Nanobody variants against the ribonuclease P protein component of Bacillus thuringiensis subsp. konkukian

Target sequence: MKKKHRIKKNDEFQTVFQKGKSNANRQFVVYQLDKEEQPNFRIGLSVSKKIGNAVVRNRIKRMIRQSITELKDEIDSGKDFVIIARKPCAEMTYEELKKSLIHVFKRSGMKRIKSSVRK

Starting nanobody sequence: EVQLVESGGGLVQPGRSLTLSCAASGFTSSIVMMTWYRQAPGKQRELVAFIVVYYTYYADSVKGRFTISRDNAKNSIYLQMNSLRPEDTALYYCAAQLAGTRQGEYDALYWGQGTQVTVSS

Predicted starting complex, target first:
Amino acid sequence: MKKKHRIKKNDEFQTVFQKGKSNANRQFVVYQLDKEEQPNFRIGLSVSKKIGNAVVRNRIKRMIRQSITELKDEIDSGKDFVIIARKPCAEMTYEELKKSLIHVFKRSGMKRIKSSVRK
Amino acid sequence: EVQLVESGGGLVQPGRSLTLSCAASGFTSSIVMMTWYRQAPGKQRELVAFIVVYYTYYADSVKGRFTISRDNAKNSIYLQMNSLRPEDTALYYCAAQLAGTRQGEYDALYWGQGTQVTVSS
Repeated sequence: MKKKHRIKKNDEFQTVFQKGKSNANRQFVVYQLDKEEQPNFRIGLSVSKKIGNAVVRNRIKRMIRQSITELKDEIDSGKDFVIIARKPCAEMTYEELKKSLIHVFKRSGMKRIKSSVRK
Repeated sequence: EVQLVESGGGLVQPGRSLTLSCAASGFTSSIVMMTWYRQAPGKQRELVAFIVVYYTYYADSVKGRFTISRDNAKNSIYLQMNSLRPEDTALYYCAAQLAGTRQGEYDALYWGQGTQVTVSS
């Protein structure tokens, strides 16, 4: 996942949490915030030490980033997202995790994901 | 309906500690975010700390002195306040945001009544 698609600053996470909208499933909470003039979407990841050790957390982060890379052309630009992994992510395969991300993004209004060519 | 009840405020000397509690009840979906705010006399309300699932955030003015935590068994969050200063004097209150069924900040937030903290010699 390219640097231009990453949220780095803590105050930007705070802004998304305070002003954004959230949707959830059993594995993820996703916040989104409209950033009208932003040419690219950006992603912040939150994978807590309470989910597992560093190996487990880094695996979860890699799977999320790979999923986003595969979906990047289907994710709306002009938005900041914060993706919070919940405890069930620790036991998931890549295929299960990607399916769960697609599910929660569709609930968040990302209608183009894996579904169709926009008309 | 969600109810939030704060407790643990009081009068303390500078340099001392207090622990604030916020007990949540009546929720039908997961509370994903809980926040401590404070409002000092004559000042605007300000964010102190929040917890989103496991993610914690602290305002710069309290970082390193305050710790937010959550007890899922008691449906409660806490604010441990160490090294208290006179400028920490304020009404402290918590807020909660529910996941999955709410989208707007406006309708998703539930507020407690507040607990007073006074730090004075």

The site on the ribonuclease P protein comprised a helix bearing N10, Q14, F17 and Q18, strands bearing S22, V29, Y31 and I84, and a patch formed by S48, K50 and I51. In CDR2 of the starting nanobody, F50, V52 and Y55 gathered around target F17, and Y55 also hydrogen-bonded to target N10. Binder V53 lay against target I84, binder Y54 covered the patch, and binder Y57 met target Q14. Numbering runs sequentially along each chain and follows no antibody scheme.

All structures and mutational effects described here were computed, and none was measured in an experiment. Every mutation was in the binder, and each mutant was built on the current lead and compared with it.

1. F50->Q/G100->E ranked far worse than the starting design. Binder F50 had rested on target F17, while G100 in CDR3 had grazed target N23, A24 and R107. The mutant could not be placed reliably on the target. Glutamine removed an aromatic partner for target F17, and glutamate added bulk and charge where there may have been little room, so either could have been responsible.

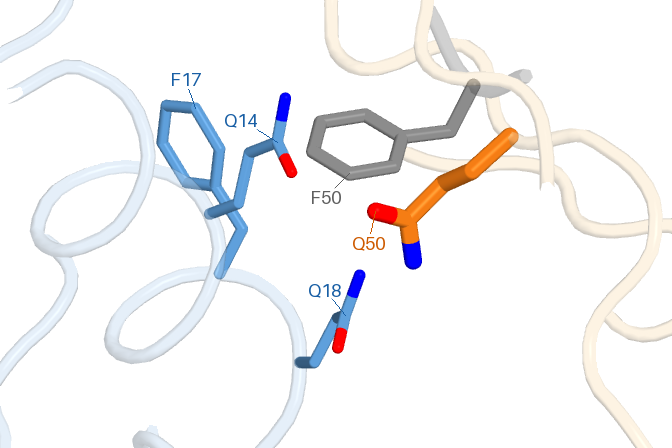
F50->Q beside target Q14, F17 and Q18, with the old side chain in gray, the new one in orange and target residues in blue. In every panel, a dashed line is a polar contact in that particular model; the text goes by what most predictions agree on, which may be fewer bonds.

2. With T35->H/E105->Y, predicted affinity increased, and this mutant became the current lead. Neither position 35 in CDR1 nor position 105 in CDR3 touched the target consistently, before or after. Elsewhere, binder Q97 gained a hydrogen bond to target Y31. The benefit was therefore probably indirect, and could not be assigned to either mutation alone.

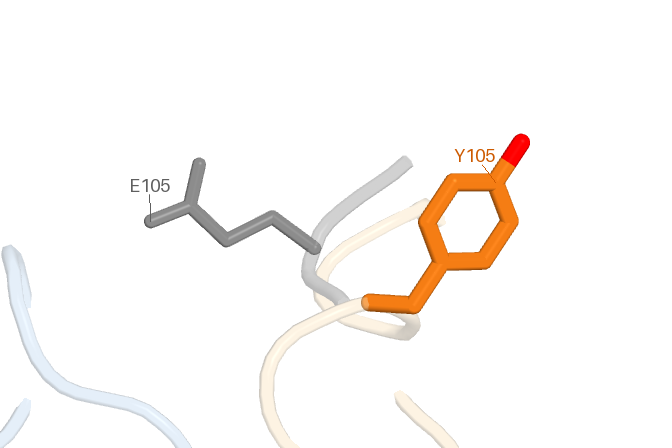
E105->Y, with the old binder laid onto the new pose and no target residue near enough to be drawn.

3. V32->P/Y55->F decreased predicted affinity. In CDR1, V32 had leaned on target V29, whereas proline found no lasting partner. Binder F55 contacted target F13 and F17 but, lacking the tyrosine hydroxyl, gave up the hydrogen bond to target N10. The nanobody shifted, bringing its F50 against target Q14 and taking its M33 off target Y31. The new contacts apparently did not make up for those lost.

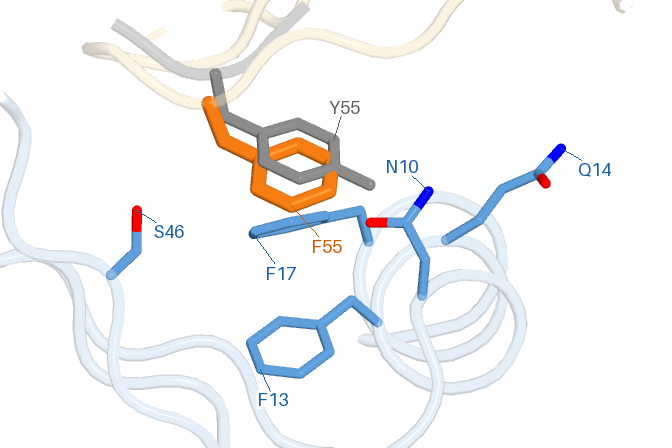
Y55->F among target N10, F13, Q14, F17 and S46.

4. The mutant S29->D/Y54->Q ranked worse than the current lead. Binder S29 had only brushed target R86, and aspartate made no stable contact despite its complementary charge. The broad ring of binder Y54 had spanned target S48, K50 and I51, of which glutamine just reached S48. The binding geometry changed, separating binder V52 from target Y31 and binder V53 from target V29, which suggested that the ring had helped to seat CDR2.

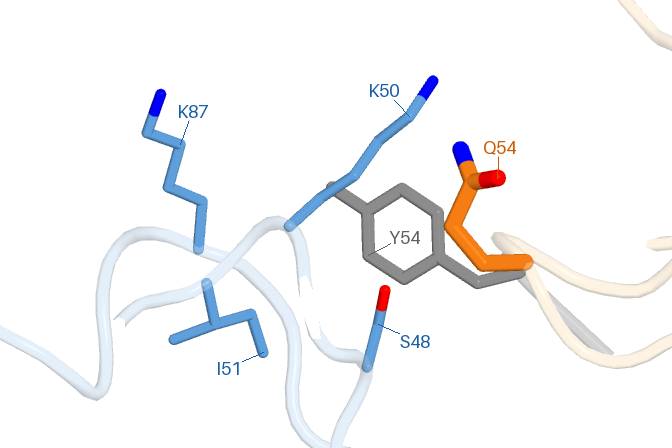
Y54->Q with target S48, K50, I51 and K87.

5. Predicted affinity fell sharply for M33->F/Y54->Q. The flexible M33 of CDR1 had fitted against target F17 and Y31, and binder Y54 against the patch around target I51. No dependable model of the new complex emerged. Since the previous mutant had kept a pose with the same glutamine, suspicion fell on the rigid phenyl ring at position 33, although it was not tested alone.

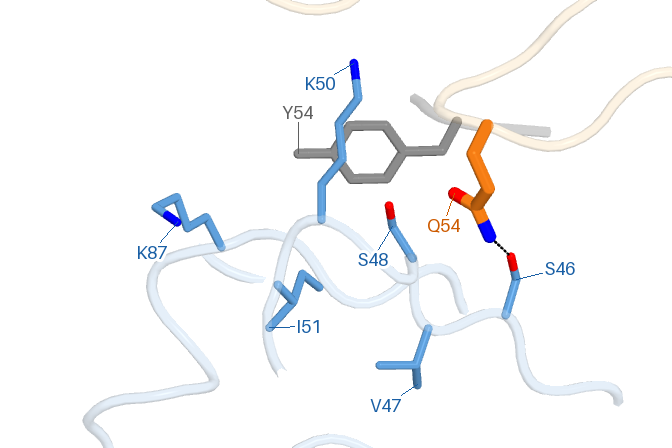
Y54->Q near target S46, V47, S48, K50, I51 and K87.

6. M33->F/Y55->V ranked much worse. It too lacked a credible bound arrangement, so its contacts could not be read. Valine could not supply the hydrogen bond that binder Y55 had made to target N10, and offered less surface to target F17. With binder M33 also replaced, two neighbours of that target ring had changed shape together, which may have spoiled the fit around it.

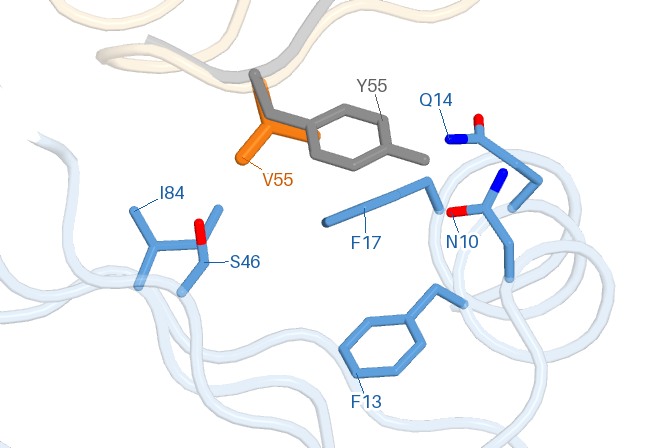
Y55->V and target N10, F13, Q14, F17, S46 and I84.

7. M33->Q/Q103->S left predicted affinity essentially unchanged, and the current lead was retained. Where methionine had made nonpolar contact with target F17 and Y31, glutamine hydrogen-bonded to the backbone of the former and to the latter. Binder position 103 had no regular contact in either form. Position 33 thus tolerated a slender polar side chain, with hydrogen bonding seemingly offsetting the lost packing.

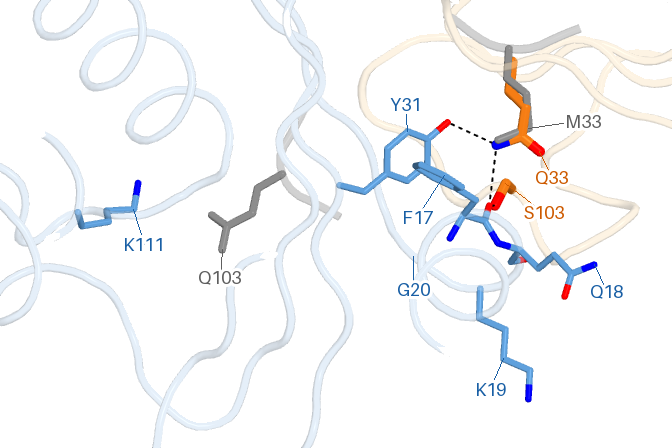
M33->Q/Q103->S with target F17, Q18, K19, G20, Y31 and K111.

8. F50->L/G104->Y brought a large decrease in predicted affinity. In the current lead, F50 lay against target F17 and Q18, and G104 skimmed target K21. The mutant's position on the target was uncertain. Leucine kept the hydrophobic character of phenylalanine without its flat face, while tyrosine made CDR3 bulkier and less flexible, and the two effects could not be separated.

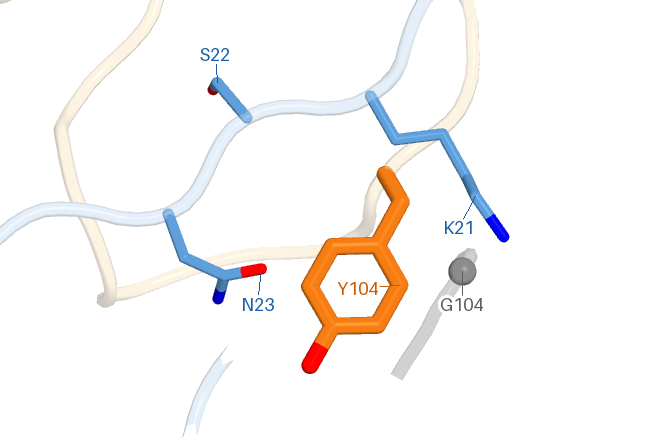
G104->Y near target K21, S22 and N23, with the mutant laid onto the earlier design's pose.

9. G104->S/Y105->D ranked better and was carried forward as the current lead. In place of the glancing contact between glycine and target K21, S104 formed a main-chain hydrogen bond with the backbone of target Q18. Binder D105, like the tyrosine before it, had no steady partner. Nearby, the backbone of binder T101 gained hydrogen bonds to target S22, including its backbone, and binder R102 bonded to the backbone of target K19. Together the mutations appeared to settle CDR3 along the stretch where the target helix gave way to a strand.

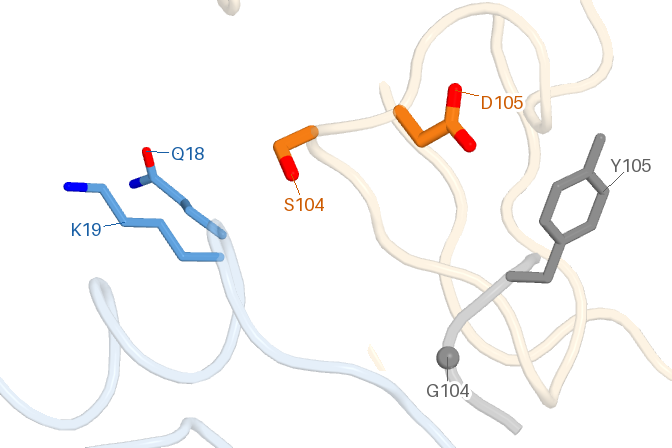
G104->S/Y105->D beside target Q18 and K19, with the old binder laid onto the new pose.

10. For F50->I/G100->A, the ranking was far worse. Binder F50 had contacted target F17 and Q18, and G100 had paired backbone to backbone with target S22; the mutant gave no trustworthy pose. Branched isoleucine may have been a poor substitute for a flat ring, and even a methyl group can disturb a close approach that glycine allows. Either mutation might have accounted for the result.

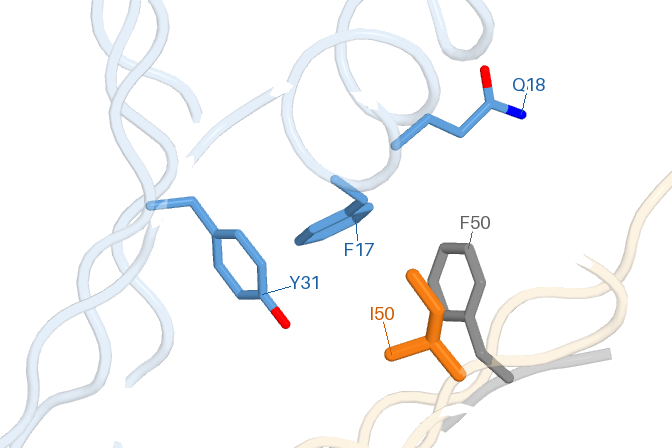
F50->I with target F17, Q18 and Y31.

11. M33->K/Q97->E increased predicted affinity and became the current lead. Lysine preserved methionine's packing against target Y31 and hydrogen-bonded to the backbone of target F17, a dual role suited to a long aliphatic chain ending in an amino group. Binder E97 both contacted and hydrogen-bonded to target Y31, as glutamine had. The gain came although binder V52 left target Y31 and binder T101 lost a bond to target S22, keeping the one between backbones. The new opposite charges may have stabilised each other, but neither mutation was examined separately.

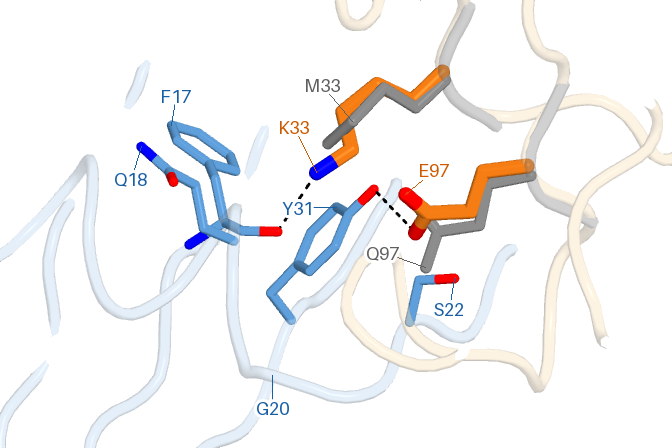
M33->K/Q97->E among target F17, Q18, G20, S22 and Y31.

12. T101->G/S104->G ranked far below the current lead. Binder T101 and S104 had been backbone partners of target S22 and Q18, respectively, whereas G101 merely grazed target N23 and G104 made no persistent contact. Also lost were the contacts of binder K33, F50 and R102 with target Y31, Q18 and K19, in that order, although binder E97 gained a hydrogen bond to target S22. Glycine has the same backbone bonding groups, so the side chains had probably helped to hold the loop in shape.

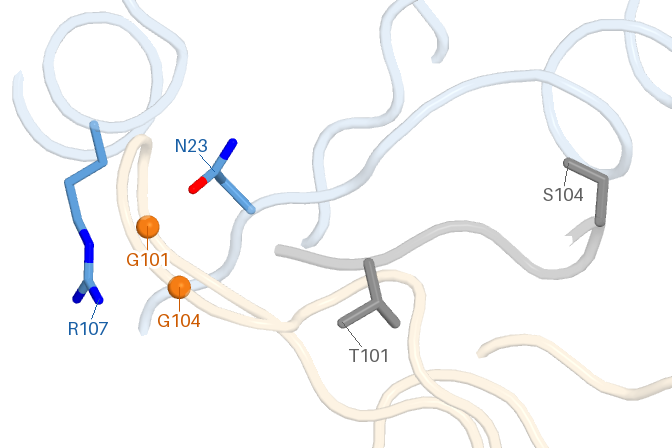
T101->G/S104->G with target N23 and R107, the old binder being laid onto the new pose.

13. Y55->L/S104->Q lowered predicted affinity steeply. Leucine nestled against target F17, S46 and I84 but could not bond to target N10, and Q104 lost the backbone link to target Q18. Binder V52 traded target F17 for Y31, binder V53 left target R86, and binder Y54 left target I51. A hydrogen bond from binder E97 to target S22 was apparently little compensation for the disturbance of both loops.

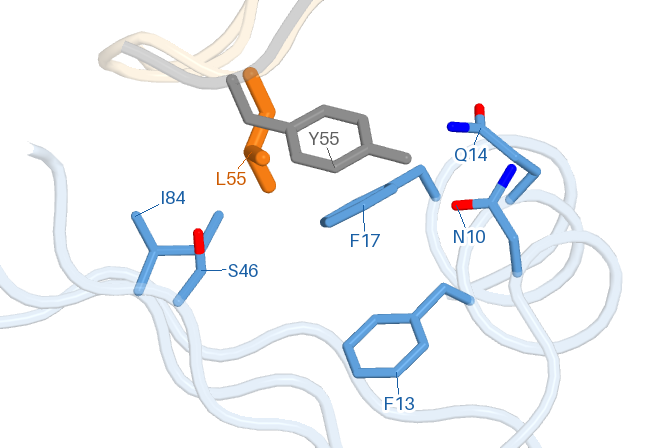
Y55->L among target N10, F13, Q14, F17, S46 and I84.

14. The combination Y55->R/S104->K ranked much worse. Arginine retained a hydrogen bond to target N10 and lay along target F13 and F17, but K104 did not keep serine's bond to target Q18. Binder T101 lost its backbone pairing with target S22, which gained a bond to binder E97, and binder K33 and V53 parted from target Y31 and R86, respectively. Reaching target N10 was thus insufficient. The loosened CDR3 was a plausible cause, as was extra positive charge facing a basic target.

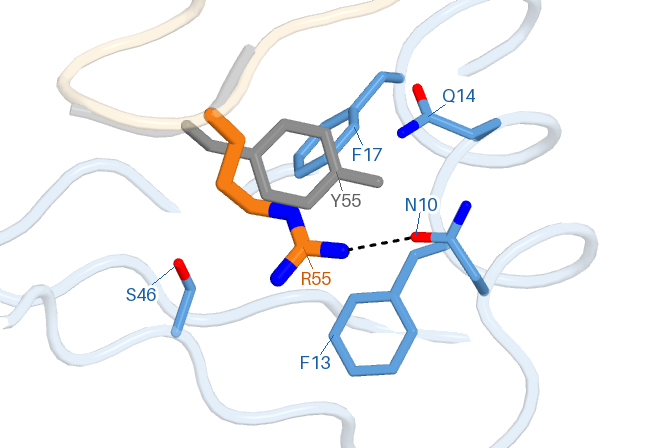
Y55->R beside target N10, F13, Q14, F17 and S46.

15. With T101->S/S104->P, predicted affinity decreased greatly. S101 only brushed target K21 and S22, without threonine's backbone bond. Proline, which has no amide hydrogen to donate, pressed against target K19, G20 and K21 but lost the bond to target Q18. Binder R102 gave up its contacts with target K19 and G20, and binder K33 its contact with target Y31, while binder E97 again bonded to target S22. Added packing seemed a poor exchange for backbone hydrogen bonds here.

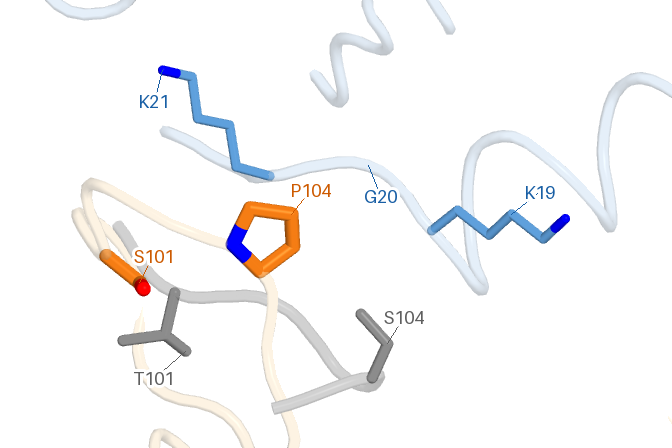
T101->S/S104->P near target K19, G20 and K21, with the old binder laid onto the new pose.

16. V52->I/Q103->L ranked far worse. Isoleucine kept valine's contacts with target F17 and I84 and added target Y31, whereas L103 lost glutamine's contact with target Q18. Binder K33 came off target Y31, binder V53 came off target V29, and target S22 exchanged its backbone bond with binder T101 for a bond to binder E97. The larger residue at position 52 may have crowded its neighbours, or leucine may have unsettled CDR3.

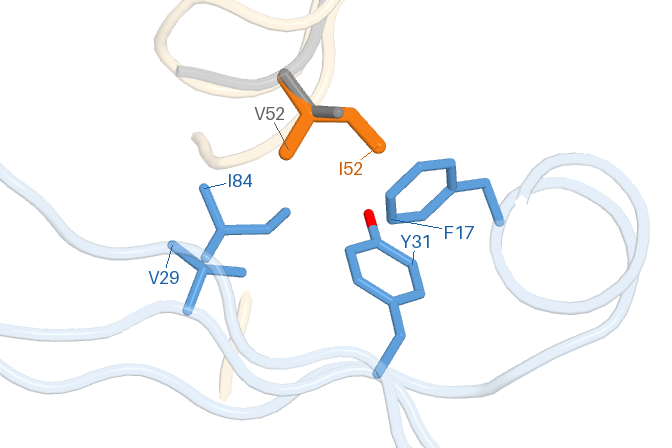
V52->I with target F17, V29, Y31 and I84.

17. K33->L/S104->G caused a large drop in predicted affinity. Binder K33 had bonded to the backbone of target F17 and rested on target Y31, and S104 had bonded to the backbone of target Q18. No reliable complex was obtained for the mutant. Earlier leads had adopted a pose with G104, which hinted that the branched, nonpolar leucine contributed, although the glycine may also have been costly.

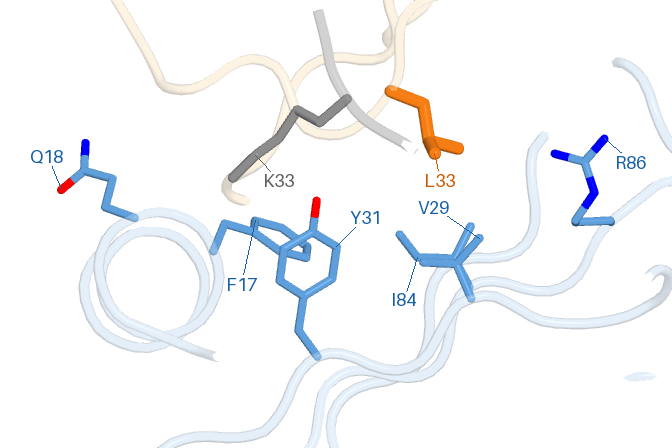
K33->L among target F17, Q18, V29, Y31, I84 and R86.

The best design overall was mutant 11, which ranked far better than the start and had a confidently predicted interface. It differed from the start by M33->K/T35->H/Q97->E/G104->S/E105->D.

Final nanobody sequence: EVQLVESGGGLVQPGRSLTLSCAASGFTSSIVKMHWYRQAPGKQRELVAFIVVYYTYYADSVKGRFTISRDNAKNSIYLQMNSLRPEDTALYYCAAELAGTRQSDYDALYWGQGTQVTVSS

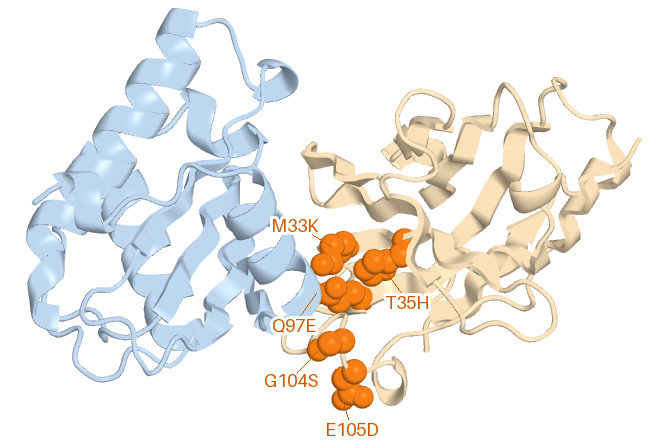
The whole final complex, with the target in pale blue, the binder in pale orange and side chains that differ from the start as orange spheres.

The predictions favored a binder that surrounded target F17 and Y31 and followed the target backbone from Q18 to S22. Because mutations came in pairs, preferences at single positions remained inferences. In CDR2, the favored pattern was an aromatic F50 against target F17 and Q18, compact valines at 52 and 53 over target I84, and tyrosines at 54 and 55, the first covering target S48, K50 and I51 and the second bridging target N10 and F17. Binder position 33 suited a long, flexible side chain, best of all lysine accompanied by E97, which bonded to target Y31. In CDR3, the predictions favored G100, T101 and S104 for backbone hydrogen bonding, with R102 bonding to target K19 and Q103 resting on target Q18.

The changes to avoid, on the same computed evidence, were replacement of the binder's aromatic residues at 50, 54 and 55, phenylalanine or leucine at 33, any added side chain at 100, and departures from T101 and S104 once CDR3 was engaged. Proline at 32 and the pair V52->I/Q103->L also appeared only in mutants that ranked worse. Extra nonpolar contact did not raise predicted affinity when it came at the expense of backbone hydrogen bonds.